The target is an EthD family reductase from Bacteroidota, or possibly one domain of it: MIKVTILYPNGEGKTFDMDYYATKHIPMVKRLFGDDMKGATIDKGVAGGAPGAPVPYLAIGTLYFENIAAFQNGMKTYAQEIRADIPKFTNITPVVQISEVVE

The starting design is a minibinder of 84 residues: SIKNLSPAGKKELAKAEKKAHLKKLEKLLKKAEKLAKNPNPKTIRAVEIVIMQLYIFGLLHEDVDKDAKAAIEKAEKLLKKMKQ

In silico complex, binder last:
Amino acid sequence: MIKVTILYPNGEGKTFDMDYYATKHIPMVKRLFGDDMKGATIDKGVAGGAPGAPVPYLAIGTLYFENIAAFQNGMKTYAQEIRADIPKFTNITPVVQISEVVE
Amino acid sequence: SIKNLSPAGKKELAKAEKKAHLKKLEKLLKKAEKLAKNPNPKTIRAVEIVIMQLYIFGLLHEDVDKDAKAAIEKAEKLLKKMKQ
Repeated sequence: MIKVTILYPNGEGKTFDMDYYATKHIPMVKRLFGDDMKGATIDKGVAGGAPGAPVPYLAIGTLYFENIAAFQNGMKTYAQEIRADIPKFTNITPVVQISEVVE
Repeated sequence: SIKNLSPAGKKELAKAEKKAHLKKLEKLLKKAEKLAKNPNPKTIRAVEIVIMQLYIFGLLHEDVDKDAKAAIEKAEKLLKKMKQ
């Protein structure tokens, strides 16, 4: 199982519309991938681990795929539609990590 | 600061950013090419991950979307050969 983690860094002038992300963007992405996507979670940043530090990430999205082919199938067809939707909820360039789920 | 650049200054910044993005795509494709020289389950997996990185990079950087698609096509051909 492959996990794609999308982290939206906090910063000056950075904004994130959680309502749009949770009710419009992620549901659209799930629909486009269909059965190739095994799950998604959406996290709102609450606090950093260090006292007094600003929260490092305003939001974290996590996408689960059975395998790399499942990710590639959806991206090959729908990458442009997904990209076009991003400015509707954020001006943040995300950090993206690809992980294998170990258990 | 950078926010107050003239139109000409903004154009030069965009050109420099695109050049940096193209270099990153070239690095990824060269990594896939190097891995493809010794096909085995480990290098096949590594090329698959490079292809994921190319899709993500193209998604994040519209200014090189066409170049990312071209790099993906090349990397997919390498992967197909490695699996033969």

The site spans helices and strands of the target. The helices supply Ile68, Phe71, Gln72, Met75, Lys76, Ala79, Ile82, Arg83 and Ile86; the strands supply Ile2, Val4, Ile6, Tyr8, Val96, Ile98 and Glu100; Thr93 and Pro94 lie in a loop. The binder meets this largely nonpolar surface mainly with its second helix. All structures and binding outcomes here are computed, and none rests on an affinity measurement. Each design is compared with the parent, the best design up to that point.

The first design has glutamine in place of Glu33, a residue of the binder's first helix with no lasting target contact. Computed binding is essentially unchanged, and the parent stays. Gln33 is equally uninvolved, which probably explains why removing the charge matters little.

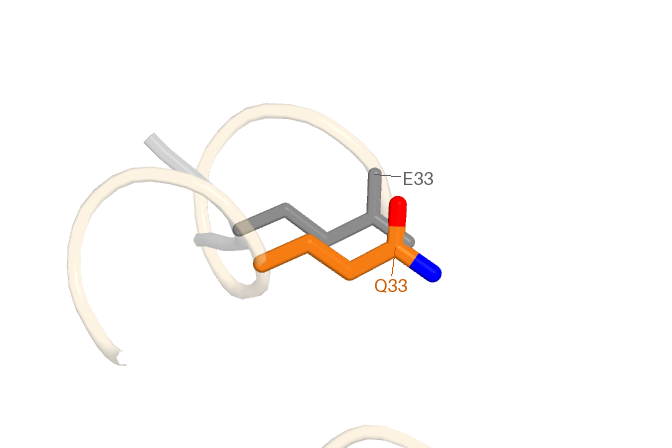
Glutamine in place of Glu33, with the old side chain gray and the new one orange; target residues, blue in the close-ups, are too distant to appear here. Only one of the repeated predictions is pictured each time, with dashes for its possible hydrogen bonds; some don't hold up in repeat predictions, and the text doesn't count them.

The next design puts tyrosine in place of Ile51 and leucine in place of Met52, both in the second helix. Ile51 rests against the target's Gln72, and Met52 lies among its Ile2, Ile68, Phe71 and Ile98. The pair is strongly disfavored by the calculation, which finds no reliable bound arrangement. The ring may be too bulky, or branched leucine may fit poorly where flexible methionine did; the effects cannot be separated.

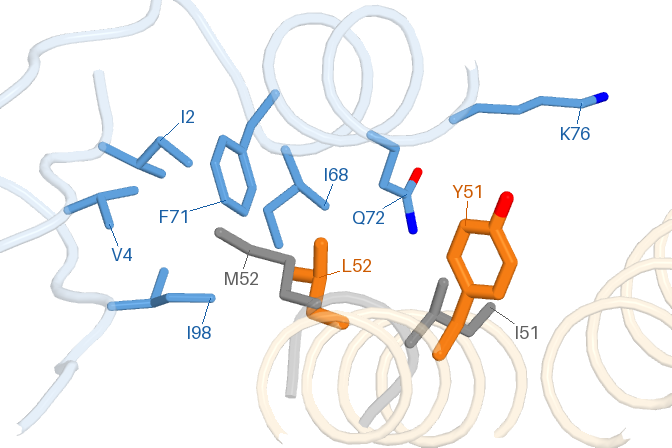
Tyrosine in place of Ile51 and leucine in place of Met52, with target residues including Ile2, Ile68, Phe71, Gln72 and Ile98.

Further along that helix, glutamine goes in place of Tyr55 and phenylalanine in place of Leu60. Tyr55 lies against the target's Gln72, Met75 and Lys76, while Leu60 touches its Pro94. This design is expected to be a stronger binder and becomes the parent, carrying both mutations forward. Gln55 meets the target's Phe71, Gln72 and Met75 and forms a hydrogen bond to the Gln72 backbone. Phe60 reaches Ile86 and Val96 as well as Pro94. A better polar fit and fuller nonpolar packing are both plausible contributions, but this design cannot apportion the credit.

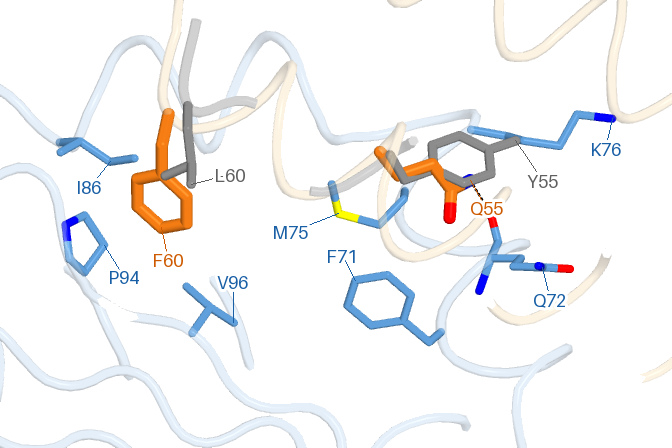
Glutamine in place of Tyr55 and phenylalanine in place of Leu60, with the target's Phe71, Gln72, Met75, Ile86, Pro94 and Val96.

Alanine in place of Lys80 shortens a side chain in the binder's third helix that has no steady partner on the target. The calculation shows no real preference, and the mutation is not kept. Ala80 makes no stable contact either, so the position seems to lie outside the interface.

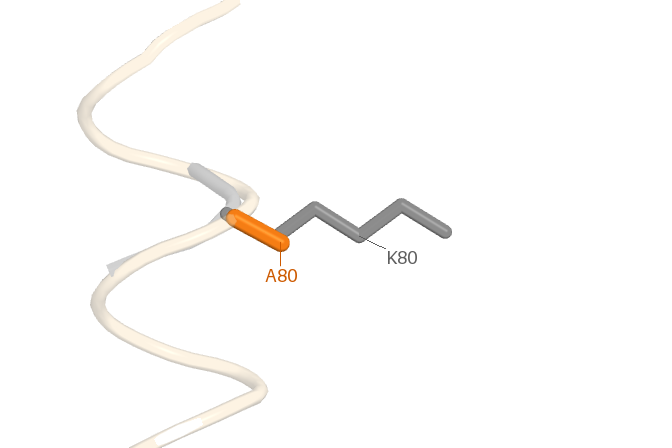
Alanine in place of the binder's Lys80, with no target residue near enough to draw.

Another design combines aspartate in place of Phe60 with glycine in place of Asp65. Phe60 covers the target's Ile86, Pro94 and Val96, and Asp65, in the third helix, forms a salt bridge with its Arg83. Computed binding goes down sharply, and no dependable complex emerges. Burying a carboxylate on a nonpolar patch is probably costly, and glycine may also loosen the helix.

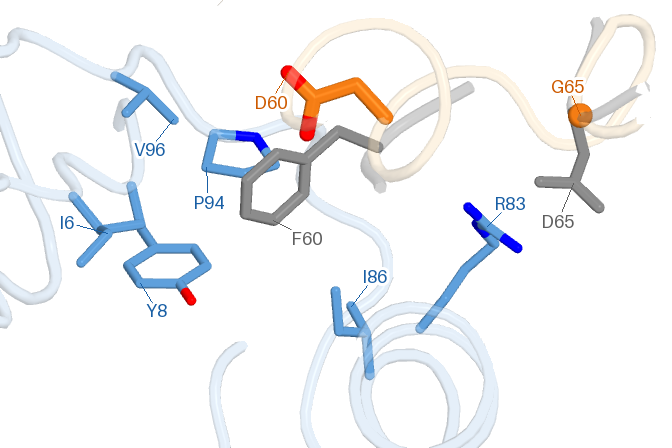
Aspartate in place of Phe60 and glycine in place of Asp65, with the target's Arg83, Ile86, Pro94 and Val96.

Glutamate in place of Asp65 lengthens the acidic partner of the target's Arg83 by one methylene group. Predicted binding holds about level, so the parent remains. Glu65 preserves both the packing and the salt bridge, suggesting that the flexible arginine accommodates either length.

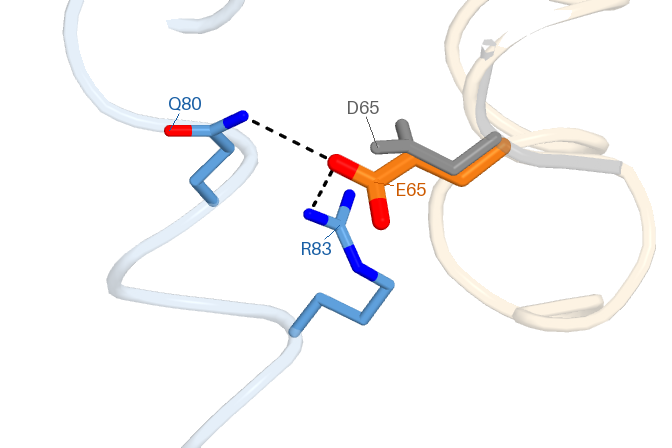
Glutamate in place of Asp65, beside the target's Gln80 and Arg83.

Leucine in place of Lys69, also in the third helix, removes a positive charge close to the target's positive Arg83. The design is neither favored nor disfavored by the calculation and is set aside. Leu69 only grazes the target's Gln80. Any repulsion from the lysine was presumably weak.

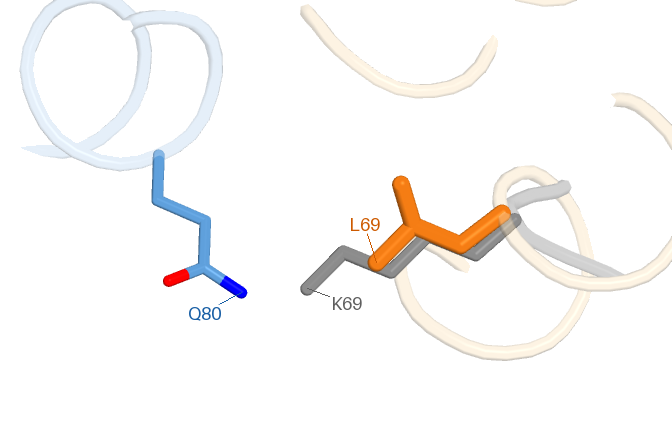
Leucine in place of Lys69, near the target's Gln80.

Next, leucine in place of Gln55 accompanies glutamate in place of Asp65. Gln55 contacts the target's Phe71, Gln72 and Met75, with its hydrogen bond to the Gln72 backbone, and Asp65 pairs with Arg83. The result is expected to be a much weaker binder. Leu55 touches Gln72, Met75 and Lys76 but loses Phe71 and the hydrogen bond, while Glu65 keeps the salt bridge. New hydrogen bonds from the binder's backbone at Gly58 and Leu59 to Arg83 do not compensate. Since Glu65 alone was neutral, leucine is the likely cause, perhaps because this spot suits a slender side chain with a polar tip.

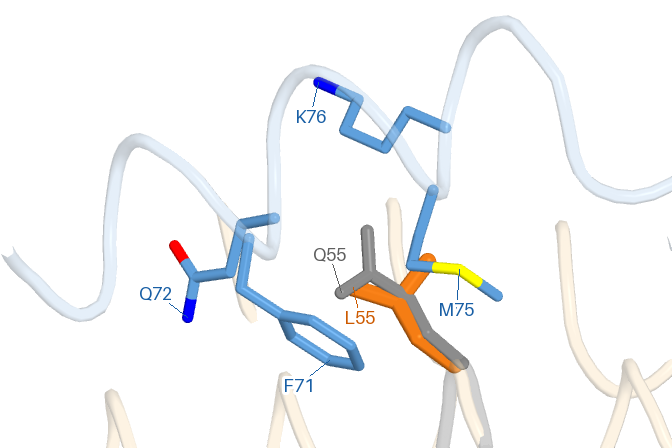
Leucine in place of Gln55, with the target's Phe71, Gln72, Met75 and Lys76.

Phenylalanine in place of Leu59 and leucine in place of Phe60 exchange two neighbors. Leu59 sits among the target's Met75, Ile82, Arg83 and Ile86, and Phe60 against Ile86, Pro94 and Val96. Computed binding goes down. Phe59 adds Ala79 to the old contacts, but Leu60 does not reach Ile86; the binder's Gln55 also loses Met75, and its Asp65 no longer packs against Arg83. The location of the ring appears to matter, although either mutation could be responsible.

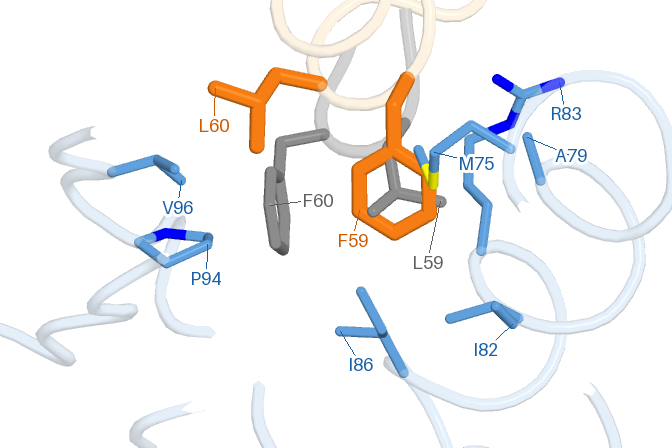
Phenylalanine in place of Leu59 and leucine in place of Phe60, with the target's Met75, Ala79, Ile82, Arg83, Ile86, Pro94 and Val96.

Tyrosine in place of Ile56 alters a second-helix residue nestled against the target's Phe71, Val96 and Ile98. The calculation disfavors it heavily and yields no trustworthy binding geometry. This nonpolar recess probably lacks room for a large ring, or a partner for its hydroxyl.

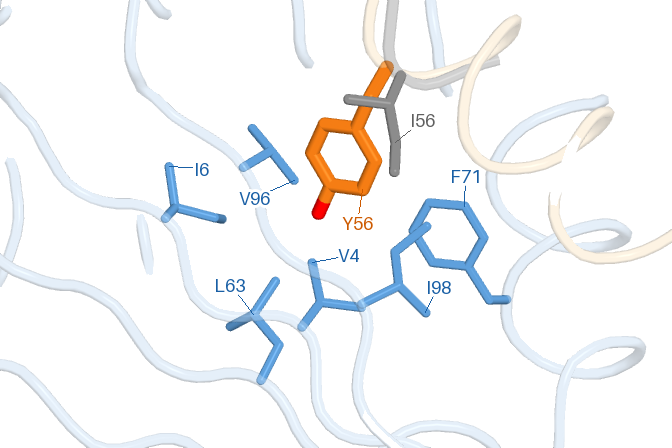
Tyrosine in place of Ile56, with target residues including Val4, Ile6, Phe71, Val96 and Ile98.

Phenylalanine in place of Leu59 is now tried alone, at the position facing the target's Met75, Ile82, Arg83 and Ile86. It is expected to give a weaker binder. The ring again gains Ala79, but the binder's Gln55, Phe60 and Asp65 lose their packing against Met75, Ile86 and Arg83, respectively. Extra bulk here seems to displace the neighbors from their partners.

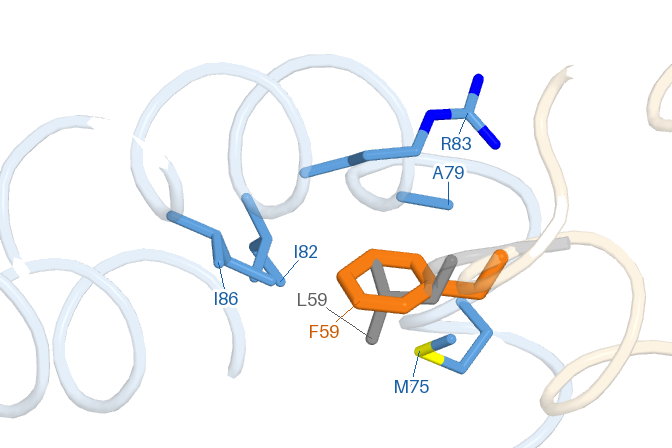
Phenylalanine in place of Leu59, among the target's Met75, Ala79, Ile82, Arg83 and Ile86.

Asparagine in place of the binder's Glu76 neutralizes a third-helix residue that just brushes the target's Lys76. Computed binding scarcely moves, and the parent is retained. Asn76 has no persistent contact, consistent with a peripheral position. The hydrogen bond from the binder's Gln55 also disappears, so that bond alone may not explain the preference for glutamine over leucine.

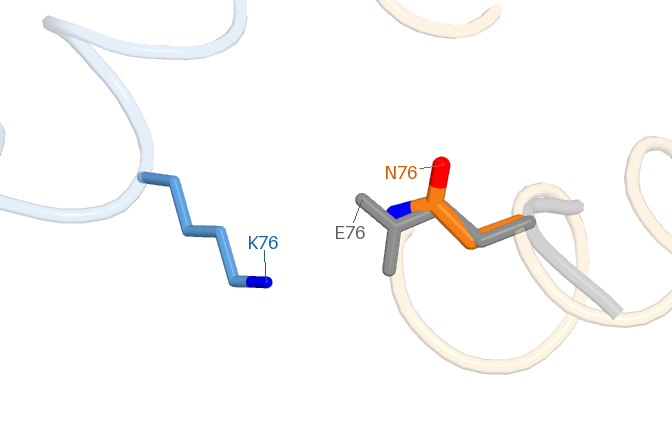
Asparagine in place of the binder's Glu76, near the target's Lys76.

Tyrosine in place of Ile51 returns, this time with aspartate in place of Leu59. Ile51 contacts the target's Gln72, and Leu59 its Met75, Ile82, Arg83 and Ile86. Computed binding falls steeply, with no convincing model of the complex. Aspartate probably suits these mostly nonpolar surroundings poorly despite the nearby arginine. Tyr51 is suspect too, but has not been tested alone.

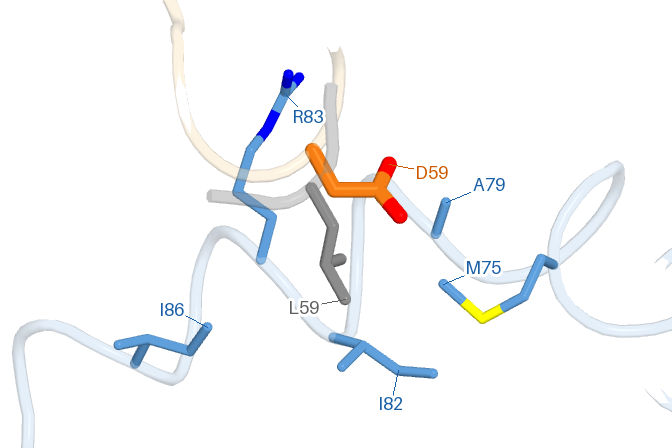
Aspartate in place of Leu59, with the target's Met75, Ala79, Ile82, Arg83 and Ile86.

A further design has leucine in place of Phe60 and glutamate in place of Asp65, changing the residues that contact the target's Ile86, Pro94 and Val96 and its Arg83, respectively. It is disfavored by the calculation. Leu60 retains only Pro94, and Glu65 turns from Arg83 to form a hydrogen bond with the target's Gln80. Because Glu65 alone made little difference, the reduced nonpolar coverage at position 60 is the likelier cause.

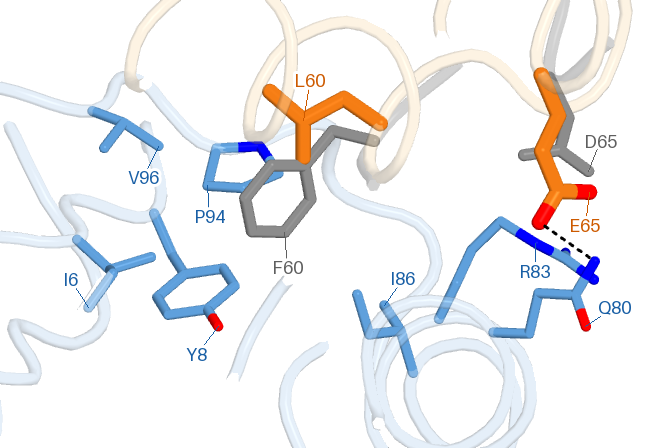
Leucine in place of Phe60 and glutamate in place of Asp65, with the target's Gln80, Arg83, Ile86, Pro94 and Val96.

Lysine in place of Met52 is paired with tyrosine in place of Phe60. In the parent, Met52 touches the target's Ile2, Ile68, Phe71, Gln72 and Ile98, while Phe60 covers Ile86, Pro94 and Val96. A far weaker binder is expected, and its placement on the target is uncertain. Both mutations bring polar groups into nonpolar surroundings. The charged lysine is plausibly the costlier, though neither is isolated.

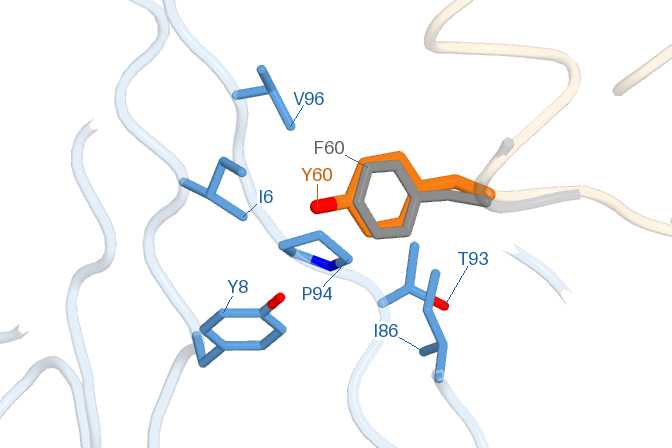
Tyrosine in place of Phe60, overlaid on the parent's pose, with target residues including Tyr8, Ile86, Thr93, Pro94 and Val96.

Valine in place of Leu59 shrinks the side chain lying against the target's Met75, Ile82, Arg83 and Ile86. Computed binding stays much the same, and leucine is kept. Val59 touches Met75, Ala79 and Arg83 while giving up Ile82 and Ile86. The position apparently tolerates a smaller aliphatic group more readily than an aromatic ring.

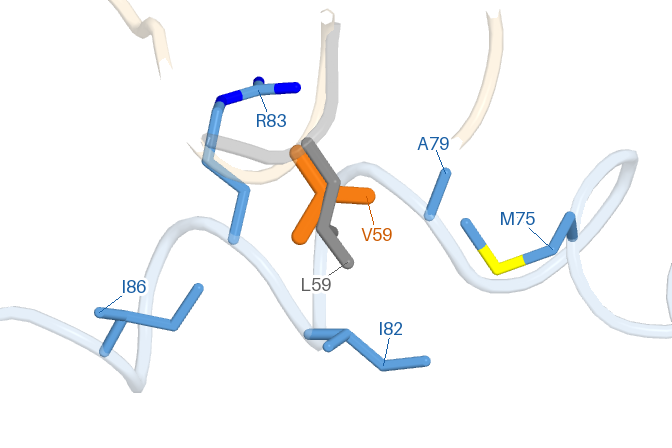
Valine in place of Leu59, with the target's Met75, Ala79, Ile82, Arg83 and Ile86.

Valine in place of Asp65 replaces the residue that packs against the target's Arg83 and forms a salt bridge with it. Computed binding goes up, and this design becomes the parent. Val65 keeps the packing without the charge pair. The contacts do not fully explain the gain, but valine may lie against the arginine's hydrocarbon stem while avoiding the cost of stripping water from a carboxylate.

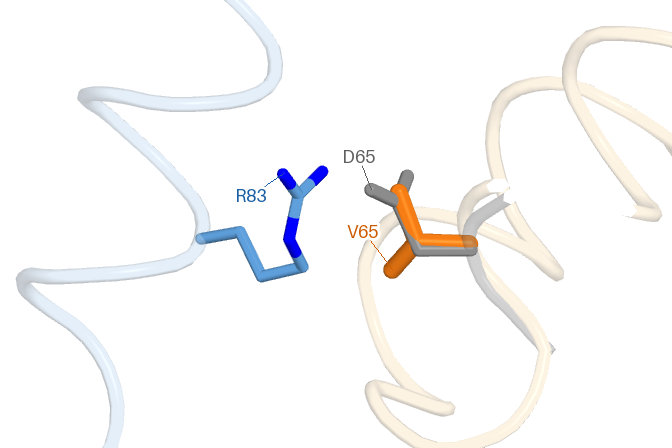
Valine in place of Asp65, beside the target's Arg83.

This is the best design overall, with glutamine in place of Tyr55, phenylalanine in place of Leu60 and valine in place of Asp65. It is expected to be a much stronger binder than the starting design, and its interface is modelled with confidence.

Its sequence is: SIKNLSPAGKKELAKAEKKAHLKKLEKLLKKAEKLAKNPNPKTIRAVEIVIMQLQIFGLFHEDVVKDAKAAIEKAEKLLKKMKQ

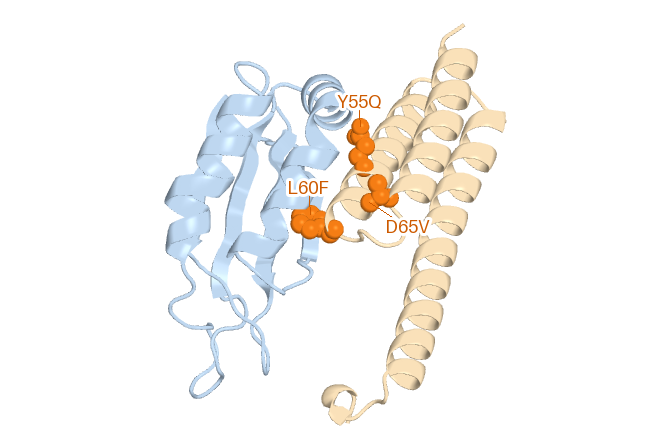
The final complex, with the target pale blue, the binder pale orange and the side chains that differ from the start as orange spheres.

For this target, the predictions favor a helix with closely fitted nonpolar side chains at binder positions 52, 56, 59 and 60. Methionine at 52 spans the target's Ile2, Ile68, Phe71 and Ile98, and isoleucine at 56 fits against Phe71, Val96 and Ile98. Position 59 takes leucine or valine beside Met75 and Arg83, while 60 does best with phenylalanine over Ile86, Pro94 and Val96. Around this core, the calculation prefers glutamine to leucine at 55, facing Gln72, and valine to an acid at 65, facing Arg83. The binder's Ile51 rests on Gln72, and its Arg45 and Glu76 form salt bridges with the target's Glu100 and Lys76, although the charge at binder position 76 appears dispensable. The mutations tried at binder positions 33, 69 and 80 make little difference.

The predictions argue against tyrosine at 56 and phenylalanine at 59. On the less direct evidence of paired mutations, they also discourage charges at 52, 59 or 60, and tyrosine at 51.